The site on this target, a ParB-like nuclease domain protein from Caudoviricetes, posed a problem of shape and hydrophobicity. It was mostly helical, with aromatic and aliphatic side chains lying among alanines and a few polar groups. A binder had to cover the greasy parts without crowding the helices or denying the polar groups their partners.

Target sequence: MNSMRLDELMSQYRPGSRTDWWLWSDEFQDLWSRQPDYMAKLLADINANGIHDPICLGTDGRIWDGHHRIAIATALGFQRVPVE

Starting binder, a 125-residue nanobody: DVQLVESGGGLVQPGGSLRLSCAASGRTVSSLANGWFRQAPGKEREFVVAIFFNVPINDAVSLEGRFTISRDNAKNTVYLQINSLRPEDTAVYYCASGDPSGFFNLKNENSYAYWGQGTLVTVSS

Computed backbone of the complex, before any changes:
């Protein structure tokens, strides 16, 4: 399974299905505020078990899947995340 | 604006226990990430434990489960229970809070916007 530095991922890719002005900080704020119960459950799981489902990198320079995992990896201080 | 006030520090013998309190105002502790850091004399401030959504986050290797974070939402207060105290635990203990809606790392002191003044814990015979 390939991996990528989290800081490089967020510098090279933008959140998917958003306007060009939508920053990762906007995405994190949205995720934590709109889906607090889901995020809490995922935080607990990743804190205990790590990230097993890779982040889906889009060919258009956007993330196609994995926004919640990126937010939680940031909160837990992960250096690298699995990617595909 | 959030204000944090630590209390409960003092002199304790090795093997003893201590509970530190961090009274918060301005925002509820349940809406924030809450962490404890410590700074021993001559050393950099280091992460001890954090909690967010009732998920405790700690450096289990260096702390071996002796530090337990909790909170009381009714009193808007965060606690740090320290058990089996050792002389190397002597430090000023700081509570900190931050909003995880940005680029927030629960273990990194630079992610926390709000800090208490600290409370001194001294472990000696």
């Amino acid at each position: 399974m390939n991996s990528m530095r989290l800081d490089e991922l967020m510098s090279q890719y933008r959140p998917g299905s958003r306007t060009d002005w939508w920053l990762w900080s906007d995405e994190f704020q949205d995720l934590w505020s709109r889906q607090p119960d889901y995020m809490a459950k995922l935080l607990a799981d990743i804190n205990a078990n790590g990230i097993h489902d890779p982040i889906c990198l889009g060919t258009d320079g956007r993330i196609w899947d994995g926004h919640h995992r990126i937010a939680i990896a940031t909160a837990l201080g992960f250096q690298r995340v699995p990617v595909e | 604006d959030v204000q944090l006030v630590e209390s409960g520090g003092g002199l304790v013998q090795p093997g003893g226990s201590l509970r530190l309190s961090c009274a918060a105002s301005g925002r509820t502790v349940s809406s924030l990430a809450n962490g404890w850091f410590r700074q021993a004399p001559g050393k950099e401030r280091e992460f001890v434990v954090a909690i967010f959504f009732n998920v405790p986050i700690n450096d289990a290797v260096s702390l071996e489960g002796r530090f337990t974070i909790s909170r009381d939402n009714a009193k808007n207060t965060v606690y740090l229970q320290i058990n089996s105290l050792r002389p190397e635990d002597t430090a000023v203990y700081y509570c900190a809070s931050g909003d995880p809606s940005g680029f927030f790392n629960l273990k990194n002191e630079n992610s926390y916007a709000y800090w208490g003044q600290g409370t001194l814990v001294t472990v000696s015979s």

Residues are numbered sequentially along each chain, with no antibody numbering scheme. Every structure and binding outcome here came from computation, and nothing was measured.

At the start, the binder's CDR2 loop set Phe52, Phe53, Val55 and Ile57 against a patch that included target Trp32, Leu43 and Leu76. In CDR3, Phe103 lay against target Met10, Trp24 and Phe28, while Leu106 held on to target Ala75. Each candidate was a single swap in the current lead, which was initially this starting design.

## Candidate 1: Val55 to Tyr

Binder Val55, in CDR2, rested against target Leu43 and Ala44. The predicted consequence of swapping it for Tyr was weakened binding, and the swap was dropped. The variant could not be placed on the target with confidence. A large phenol ring may have been too much for a spot so close to the helix.

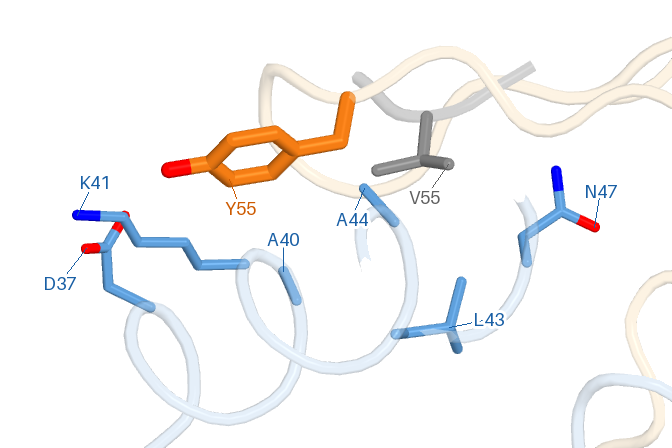
Val55 to Tyr near target Leu43 and Ala44, with the old side chain gray, the new one orange and target residues blue. These views use one predicted model apiece and draw its polar contacts as dashes; a bond that most other predictions lack is treated as absent in the text.

## Candidate 2: Leu106 to Trp

In CDR3, binder Leu106 touched target Ala75 and shared a backbone-to-backbone hydrogen bond with it. When Trp was put here, predicted affinity fell sharply, and Leu stayed. No reliable bound arrangement emerged. The indole was perhaps too bulky to let the two backbones meet.

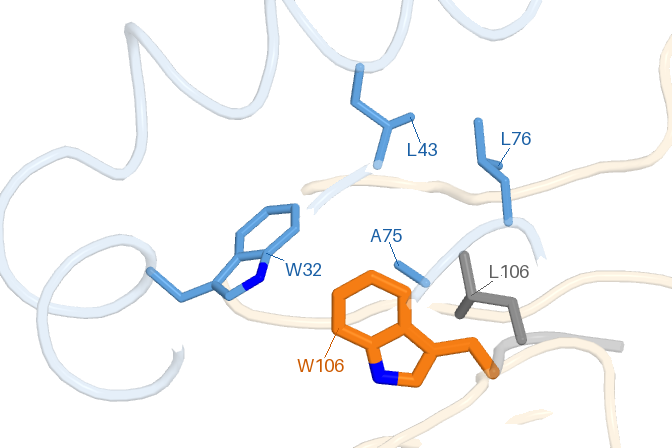
Leu106 to Trp, with target Trp32, Leu43, Ala75 and Leu76.

## Candidate 3: Asn105 to Gln

Binder Asn105, in CDR3, only grazed the target from Thr74 to Gly77. Gln, when placed in the current lead, left predicted binding about where it was and was not adopted. It brushed just Thr74 and Ala75. Keeping the amide on a slightly longer stalk apparently mattered little.

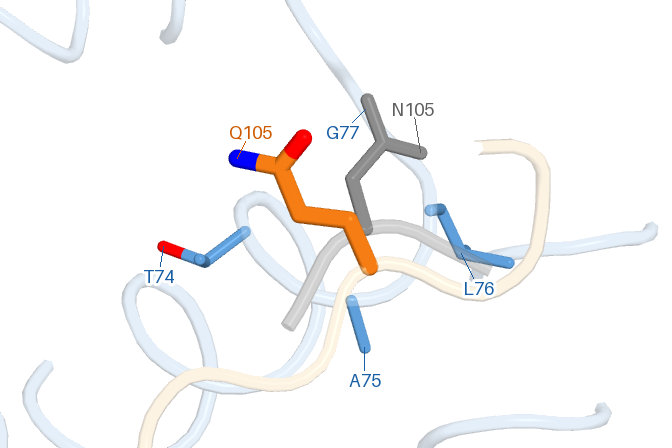
Asn105 to Gln beside target Thr74 through Gly77.

## Candidate 4: Pro100 to Ile

Binder Pro100, in CDR3, had no lasting contact with the target. Swapping it for Ile strengthened predicted binding, and this candidate became the current lead. Ile100 reached target Trp32. A branched hydrocarbon suits the face of an indole, so the added packing was a likely cause, though removing proline's backbone restraint could also have helped.

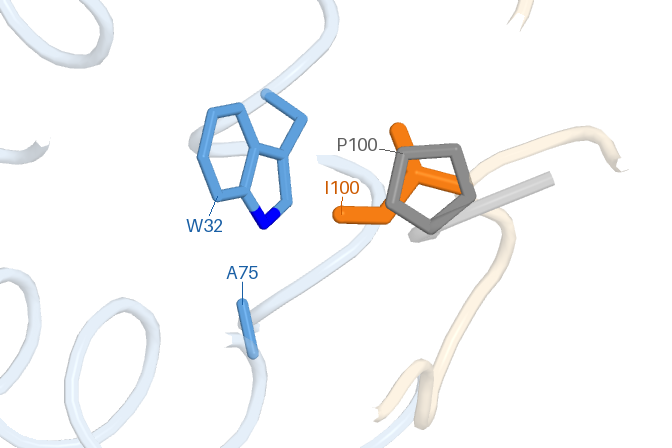
Pro100 to Ile, with target Trp32 and Ala75.

## Candidate 5: Ile57 to Asp

Binder Ile57, in CDR2, nestled against target Leu43, Asn47 and Leu76. With Asp in its place, predicted affinity dropped steeply, and the swap was discarded. The modelled complex was too uncertain to read contacts from. A carboxylate between two leucines would probably shed water without gaining a compensating partner.

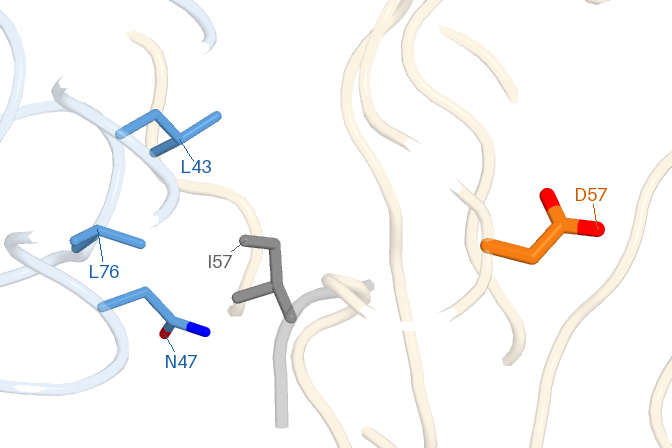
Ile57 to Asp, laid onto the earlier design's pose, with target Leu43, Asn47 and Leu76.

## Candidate 6: Ile57 to Tyr

The same binder Ile57, lying on target Leu43, Asn47 and Leu76, was next changed to Tyr. This shifted predicted binding very unfavorably, so Ile remained. Again there was no trustworthy pose. Since both a small charged group and a large aromatic fared badly, the position seemed to need aliphatic character and a particular size.

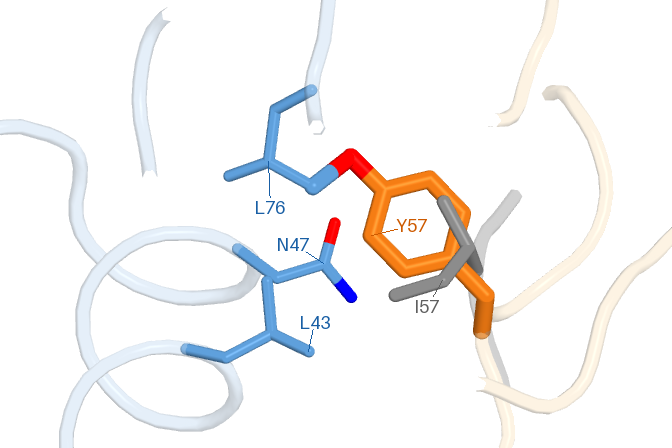
Ile57 to Tyr, with target Leu43, Asn47 and Leu76.

## Candidate 7: Leu106 to Val

Val replaced binder Leu106, which both packed against and hydrogen-bonded to target Ala75. The predicted consequence was preserved binding, and the current lead stood. Val106 kept the backbone bond but gave up the packing. Binder Phe52 picked up Ala75, while Phe53 lost target Ala40 and Ile100 lost Trp32. The backbone bond may have mattered more than the full reach of leucine.

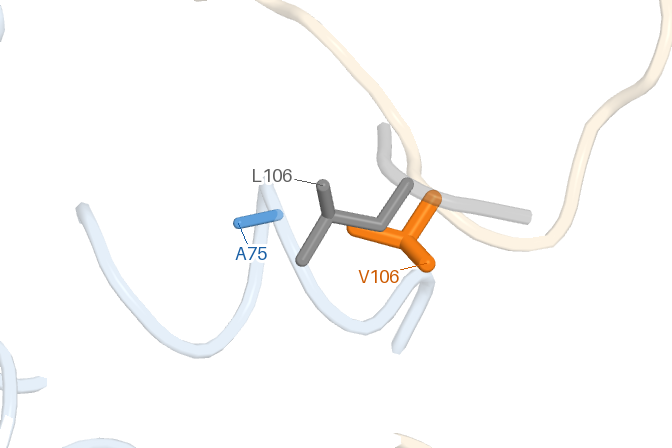
Leu106 to Val beside target Ala75.

## Candidate 8: Val55 to Met

Binder Val55, seated on target Leu43 and Ala44, was changed to Met. When this swap went in, predicted affinity fell a long way, and it was rejected. No dependable pose was found. Met is nonpolar but long and flexible, which together with the Tyr result suggested that a short, branched side chain fitted this spot.

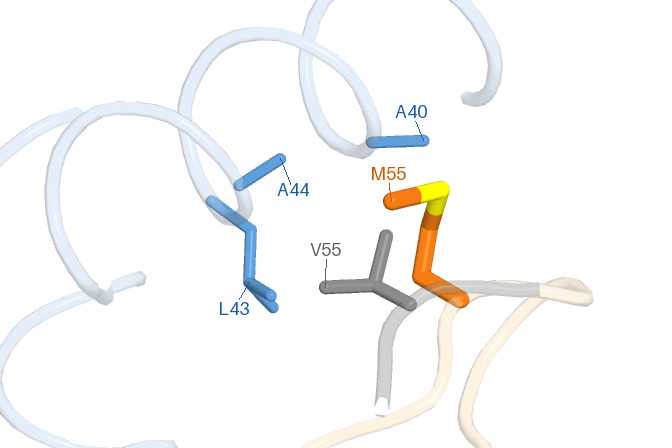
Val55 to Met, with target Ala40, Leu43 and Ala44.

## Candidate 9: Phe52 to Leu

Binder Phe52, in CDR2, bridged target Trp32 and Leu43. Leu, when placed in the current lead, shifted predicted binding favorably and was carried forward. Leu52 touched the same two residues, so the contacts did not explain the gain. A smaller hydrophobic group may simply have settled between them more easily.

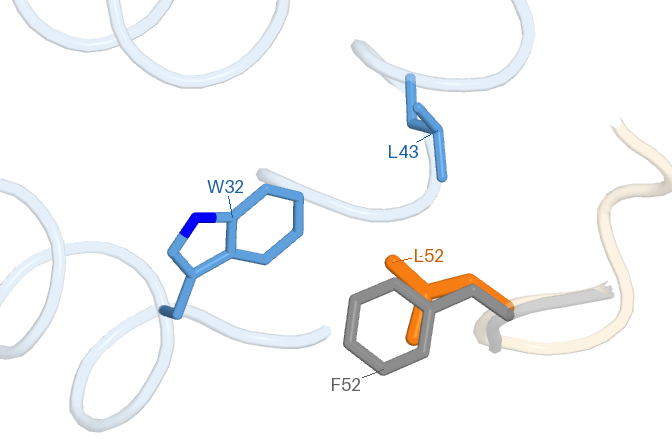
Phe52 to Leu, with target Trp32 and Leu43.

## Candidate 10: Leu106 to Lys

Binder Leu106, with its packing and backbone bond to target Ala75, was swapped for Lys. The consequence was weaker predicted binding, and Leu was retained.

Lys106 kept the backbone bond, leaned on target Leu76 and hydrogen-bonded to that residue's backbone. Binder Val55 gained contact with target Asn47, and the backbones of Gly102 and Phe104 bonded to target Gln29 and Ala75, respectively. However, Leu52 came away from target Trp32. That loss, or the cost of a charge near nonpolar surface, may have outweighed the new bonds.

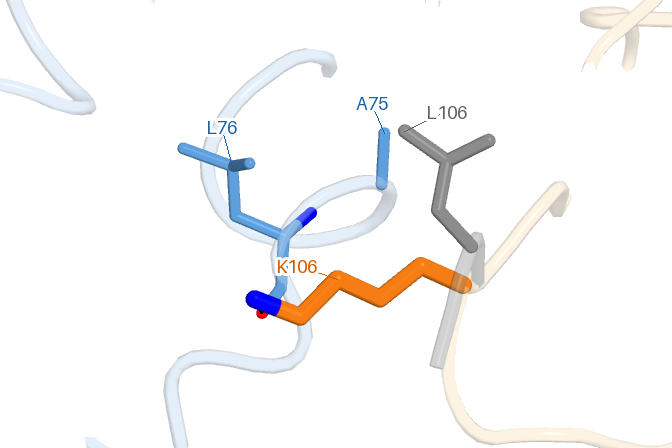
Leu106 to Lys, with target Ala75 and Leu76.

## Candidate 11: Phe53 to Gly

In the current lead, the ring of binder Phe53 covered target Trp32 and Ala40. When Gly was put in, predicted affinity fell heavily, and the swap went no further.

Gly53 held no steady contact, and CDR2 rearranged. Binder Leu52 and Val55 both left target Leu43, Val55 met Ala40, and Ile57 met Ala44. The backbone bond to target Asn47 passed from Pro56 to Asn58. The ring probably both buried hydrophobic surface and kept the loop in register.

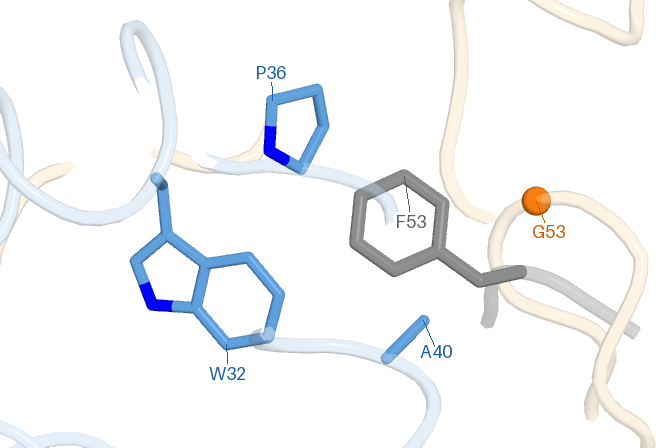
Phe53 to Gly, with target Trp32, Pro36 and Ala40.

## Candidate 12: Ser101 to Leu

Binder Ser101, in CDR3, made only glancing contact with target Gln29. Leu at this position left predicted binding essentially unchanged and was not kept. It too merely skimmed Gln29, so the extra hydrocarbon apparently found nothing to bury itself against.

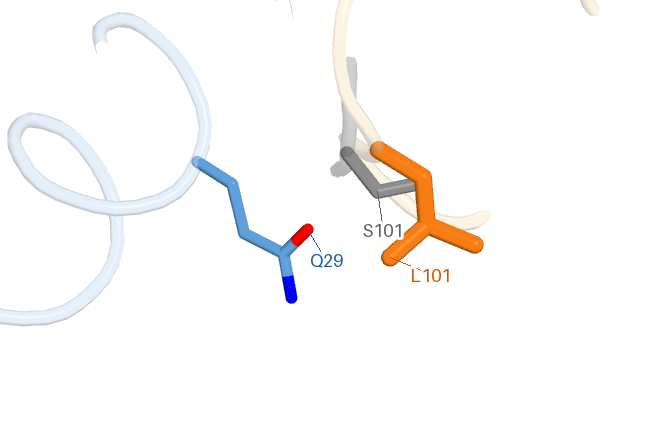
Ser101 to Leu near target Gln29.

## Candidate 13: Pro56 to Ile

Binder Pro56, in CDR2, hydrogen-bonded through its backbone to target Asn47. The predicted consequence of swapping it for Ile was strengthened binding, making this the current lead. The bond survived, and packing on Asn47 passed from binder Ile57 to Val55. Ile56 made no packing contact of its own, so the benefit probably came from how the loop sat once the proline ring was gone.

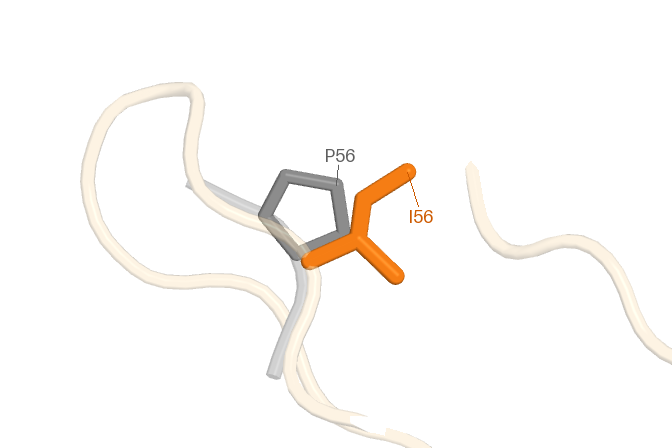
Pro56 to Ile, with no target residue close enough to be drawn.

## Candidate 14: Asn105 to His

Binder Asn105, still lightly touching target Thr74 through Gly77, was changed to His. With this swap in the binder, predicted affinity fell, and Asn stayed. His105 pressed against target Gly77, while binder Phe103 lost a contact with target Thr74. Unlike the tolerated Gln amide, the stiff ring may have nudged CDR3 out of position.

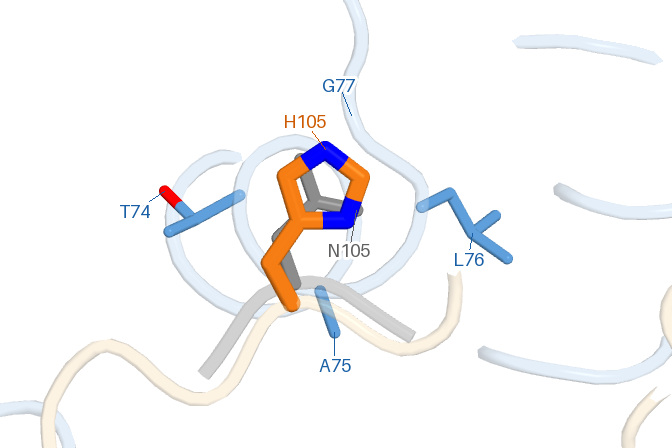
Asn105 to His beside target Thr74 through Gly77.

## Candidate 15: Ser101 to Gly

Gly replaced binder Ser101, which lay just within reach of target Gln29. Placed in the current lead, it shifted predicted binding favorably and was kept.

Gly101 only brushed target Gln29 and Trp32, but its neighbors changed. Binder Gly102 gained a backbone hydrogen bond to Gln29, and Lys107 both packed against target Leu76 and bonded to its backbone. Phe103 lost target Thr74. Since Ser and Leu had performed alike, glycine's backbone freedom was the likely benefit.

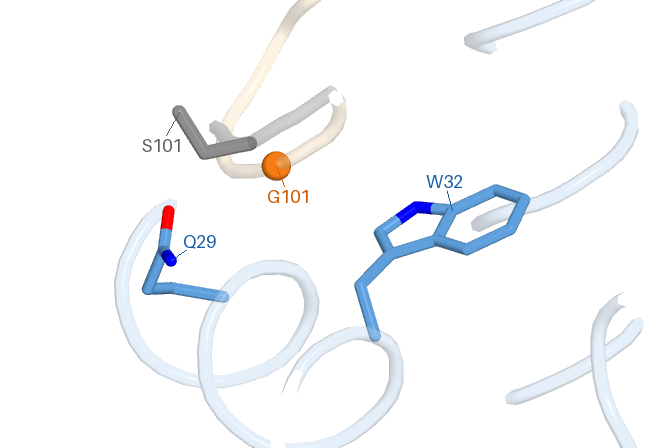
Ser101 to Gly, with target Gln29 and Trp32.

## Candidate 16: Gly102 to Ala

Binder Gly102 now had a backbone hydrogen bond to target Gln29. Swapping it for Ala weakened predicted binding, so Gly was retained. Ala102 packed against target Ser25 and Gln29 but lacked the bond, and binder Lys107 no longer rested on target Leu76. Even a methyl group may have prevented the close backbone approach that glycine allowed.

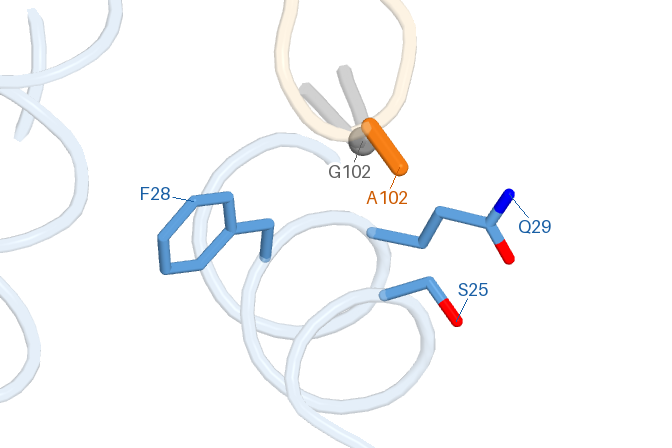
Gly102 to Ala, with target Ser25, Phe28 and Gln29.

## Candidate 17: Leu106 to Phe

Binder Leu106, still packed against and backbone-bonded to target Ala75, was changed to Phe. When this ring was put in, predicted affinity held, and the current lead was unchanged. Phe106 kept the bond and spread across target Leu43, Ala75 and Leu76, but binder Lys107 lost its packing on Leu76. Gain and loss may have cancelled. The position seemed to accept nonpolar side chains from Val to Phe, with Trp too large.

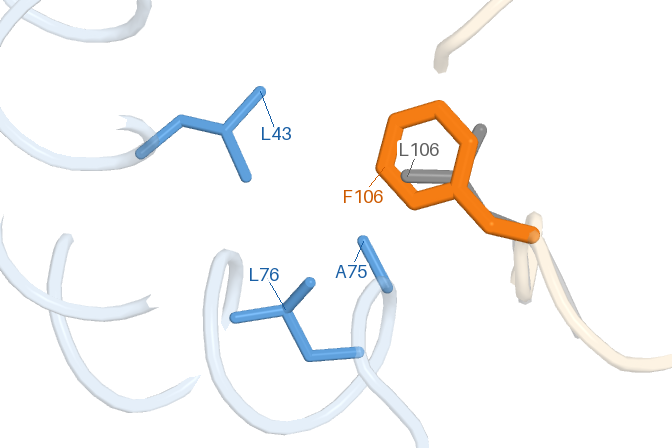
Leu106 to Phe, with target Leu43, Ala75 and Leu76.

## Candidate 18: Phe53 to Tyr

Binder Phe53, lying over target Trp32 and Ala40, was swapped for Tyr. This left predicted binding roughly where it was, and Phe stayed. Tyr53 made the same contacts. Set beside the Gly result, this suggested that the ring did the work and the hydroxyl added little.

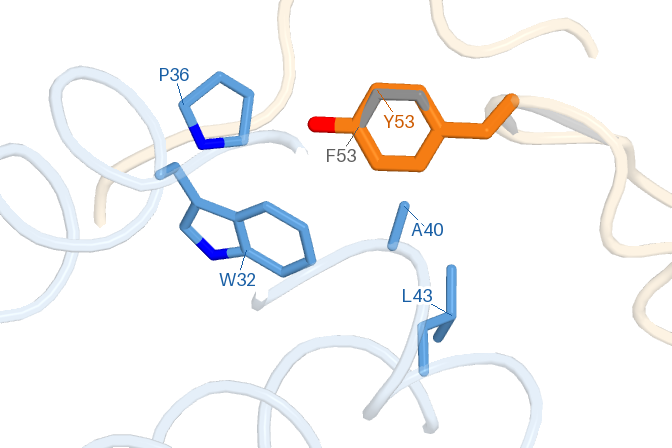
Phe53 to Tyr, with target Trp32, Pro36, Ala40 and Leu43.

## Candidate 19: Asn105 to Ser

Ser replaced binder Asn105, which skirted target Thr74 through Gly77. The predicted consequence was greatly weakened binding, and the swap was dropped.

Ser105 still grazed target Thr74, Ala75 and Gly77. Elsewhere, binder Ile57 lost target Leu76, Gly102 lost its bond to Gln29, and Lys107 lost its bond to the Leu76 backbone. With Gln tolerated but His and Ser penalized, an amide here may have supported the shape of CDR3 despite its slight contact with the target.

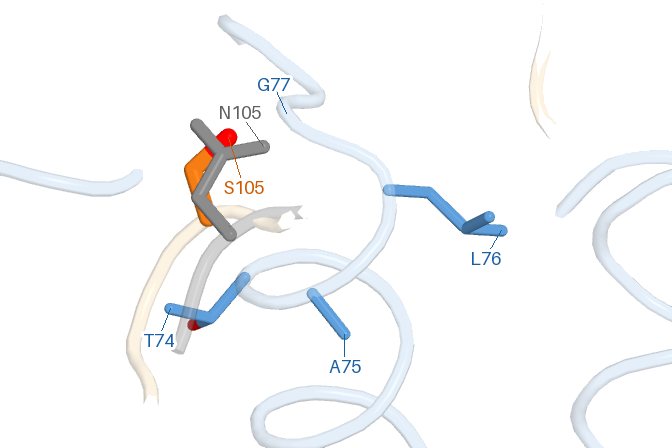
Asn105 to Ser beside target Thr74 through Gly77.

## The final design

The best design overall was candidate 15, which carried Phe52 to Leu, Pro56 to Ile, Pro100 to Ile and Ser101 to Gly. Its predicted binding was far better than that of the starting nanobody, and its interface was modelled with confidence.

Final sequence: DVQLVESGGGLVQPGGSLRLSCAASGRTVSSLANGWFRQAPGKEREFVVAILFNVIINDAVSLEGRFTISRDNAKNTVYLQINSLRPEDTAVYYCASGDIGGFFNLKNENSYAYWGQGTLVTVSS

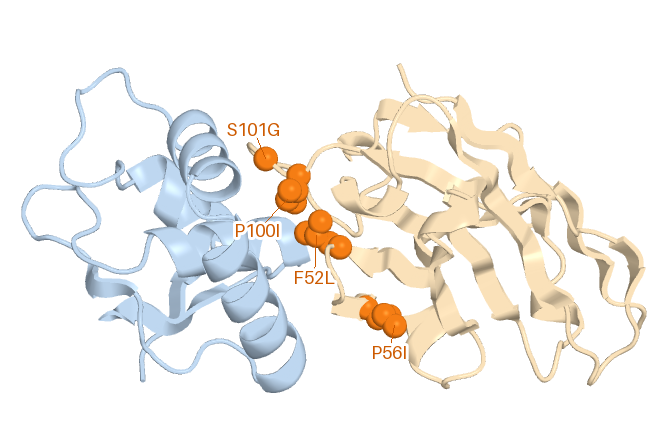
The whole final complex, with the target pale blue, the binder pale orange and the side chains that differ from the start as orange spheres.

## What this target wanted from a binder

The predictions favored closely fitted hydrophobic cover around target Trp32, Leu43 and Leu76. On the binder, that meant Leu at 52, a Phe or Tyr ring at 53, compact Val at 55, and Ile at 57 and 100. Binder Phe103 covered target Trp24, Ser25 and Phe28, though it was never varied.

The modelled hydrogen bonds all involved backbone, linking binder Ile56 to target Asn47, Gly102 to Gln29, Leu106 to Ala75 and Lys107 to Leu76. Residues that seemed to shape the loops also mattered, with the predictions favoring Ile over Pro at binder position 56, Gly at 101 and 102, and an amide at 105. Position 106 accepted Leu, Val or Phe.

The predictions argued against longer side chains at 55, charge or a bulky ring at 57, loss of the ring at 53, Ala at 102, His or Ser at 105, and Trp or Lys at 106. Extra contacts alone did not improve predicted binding, and several swaps that added them gave up others elsewhere in the interface.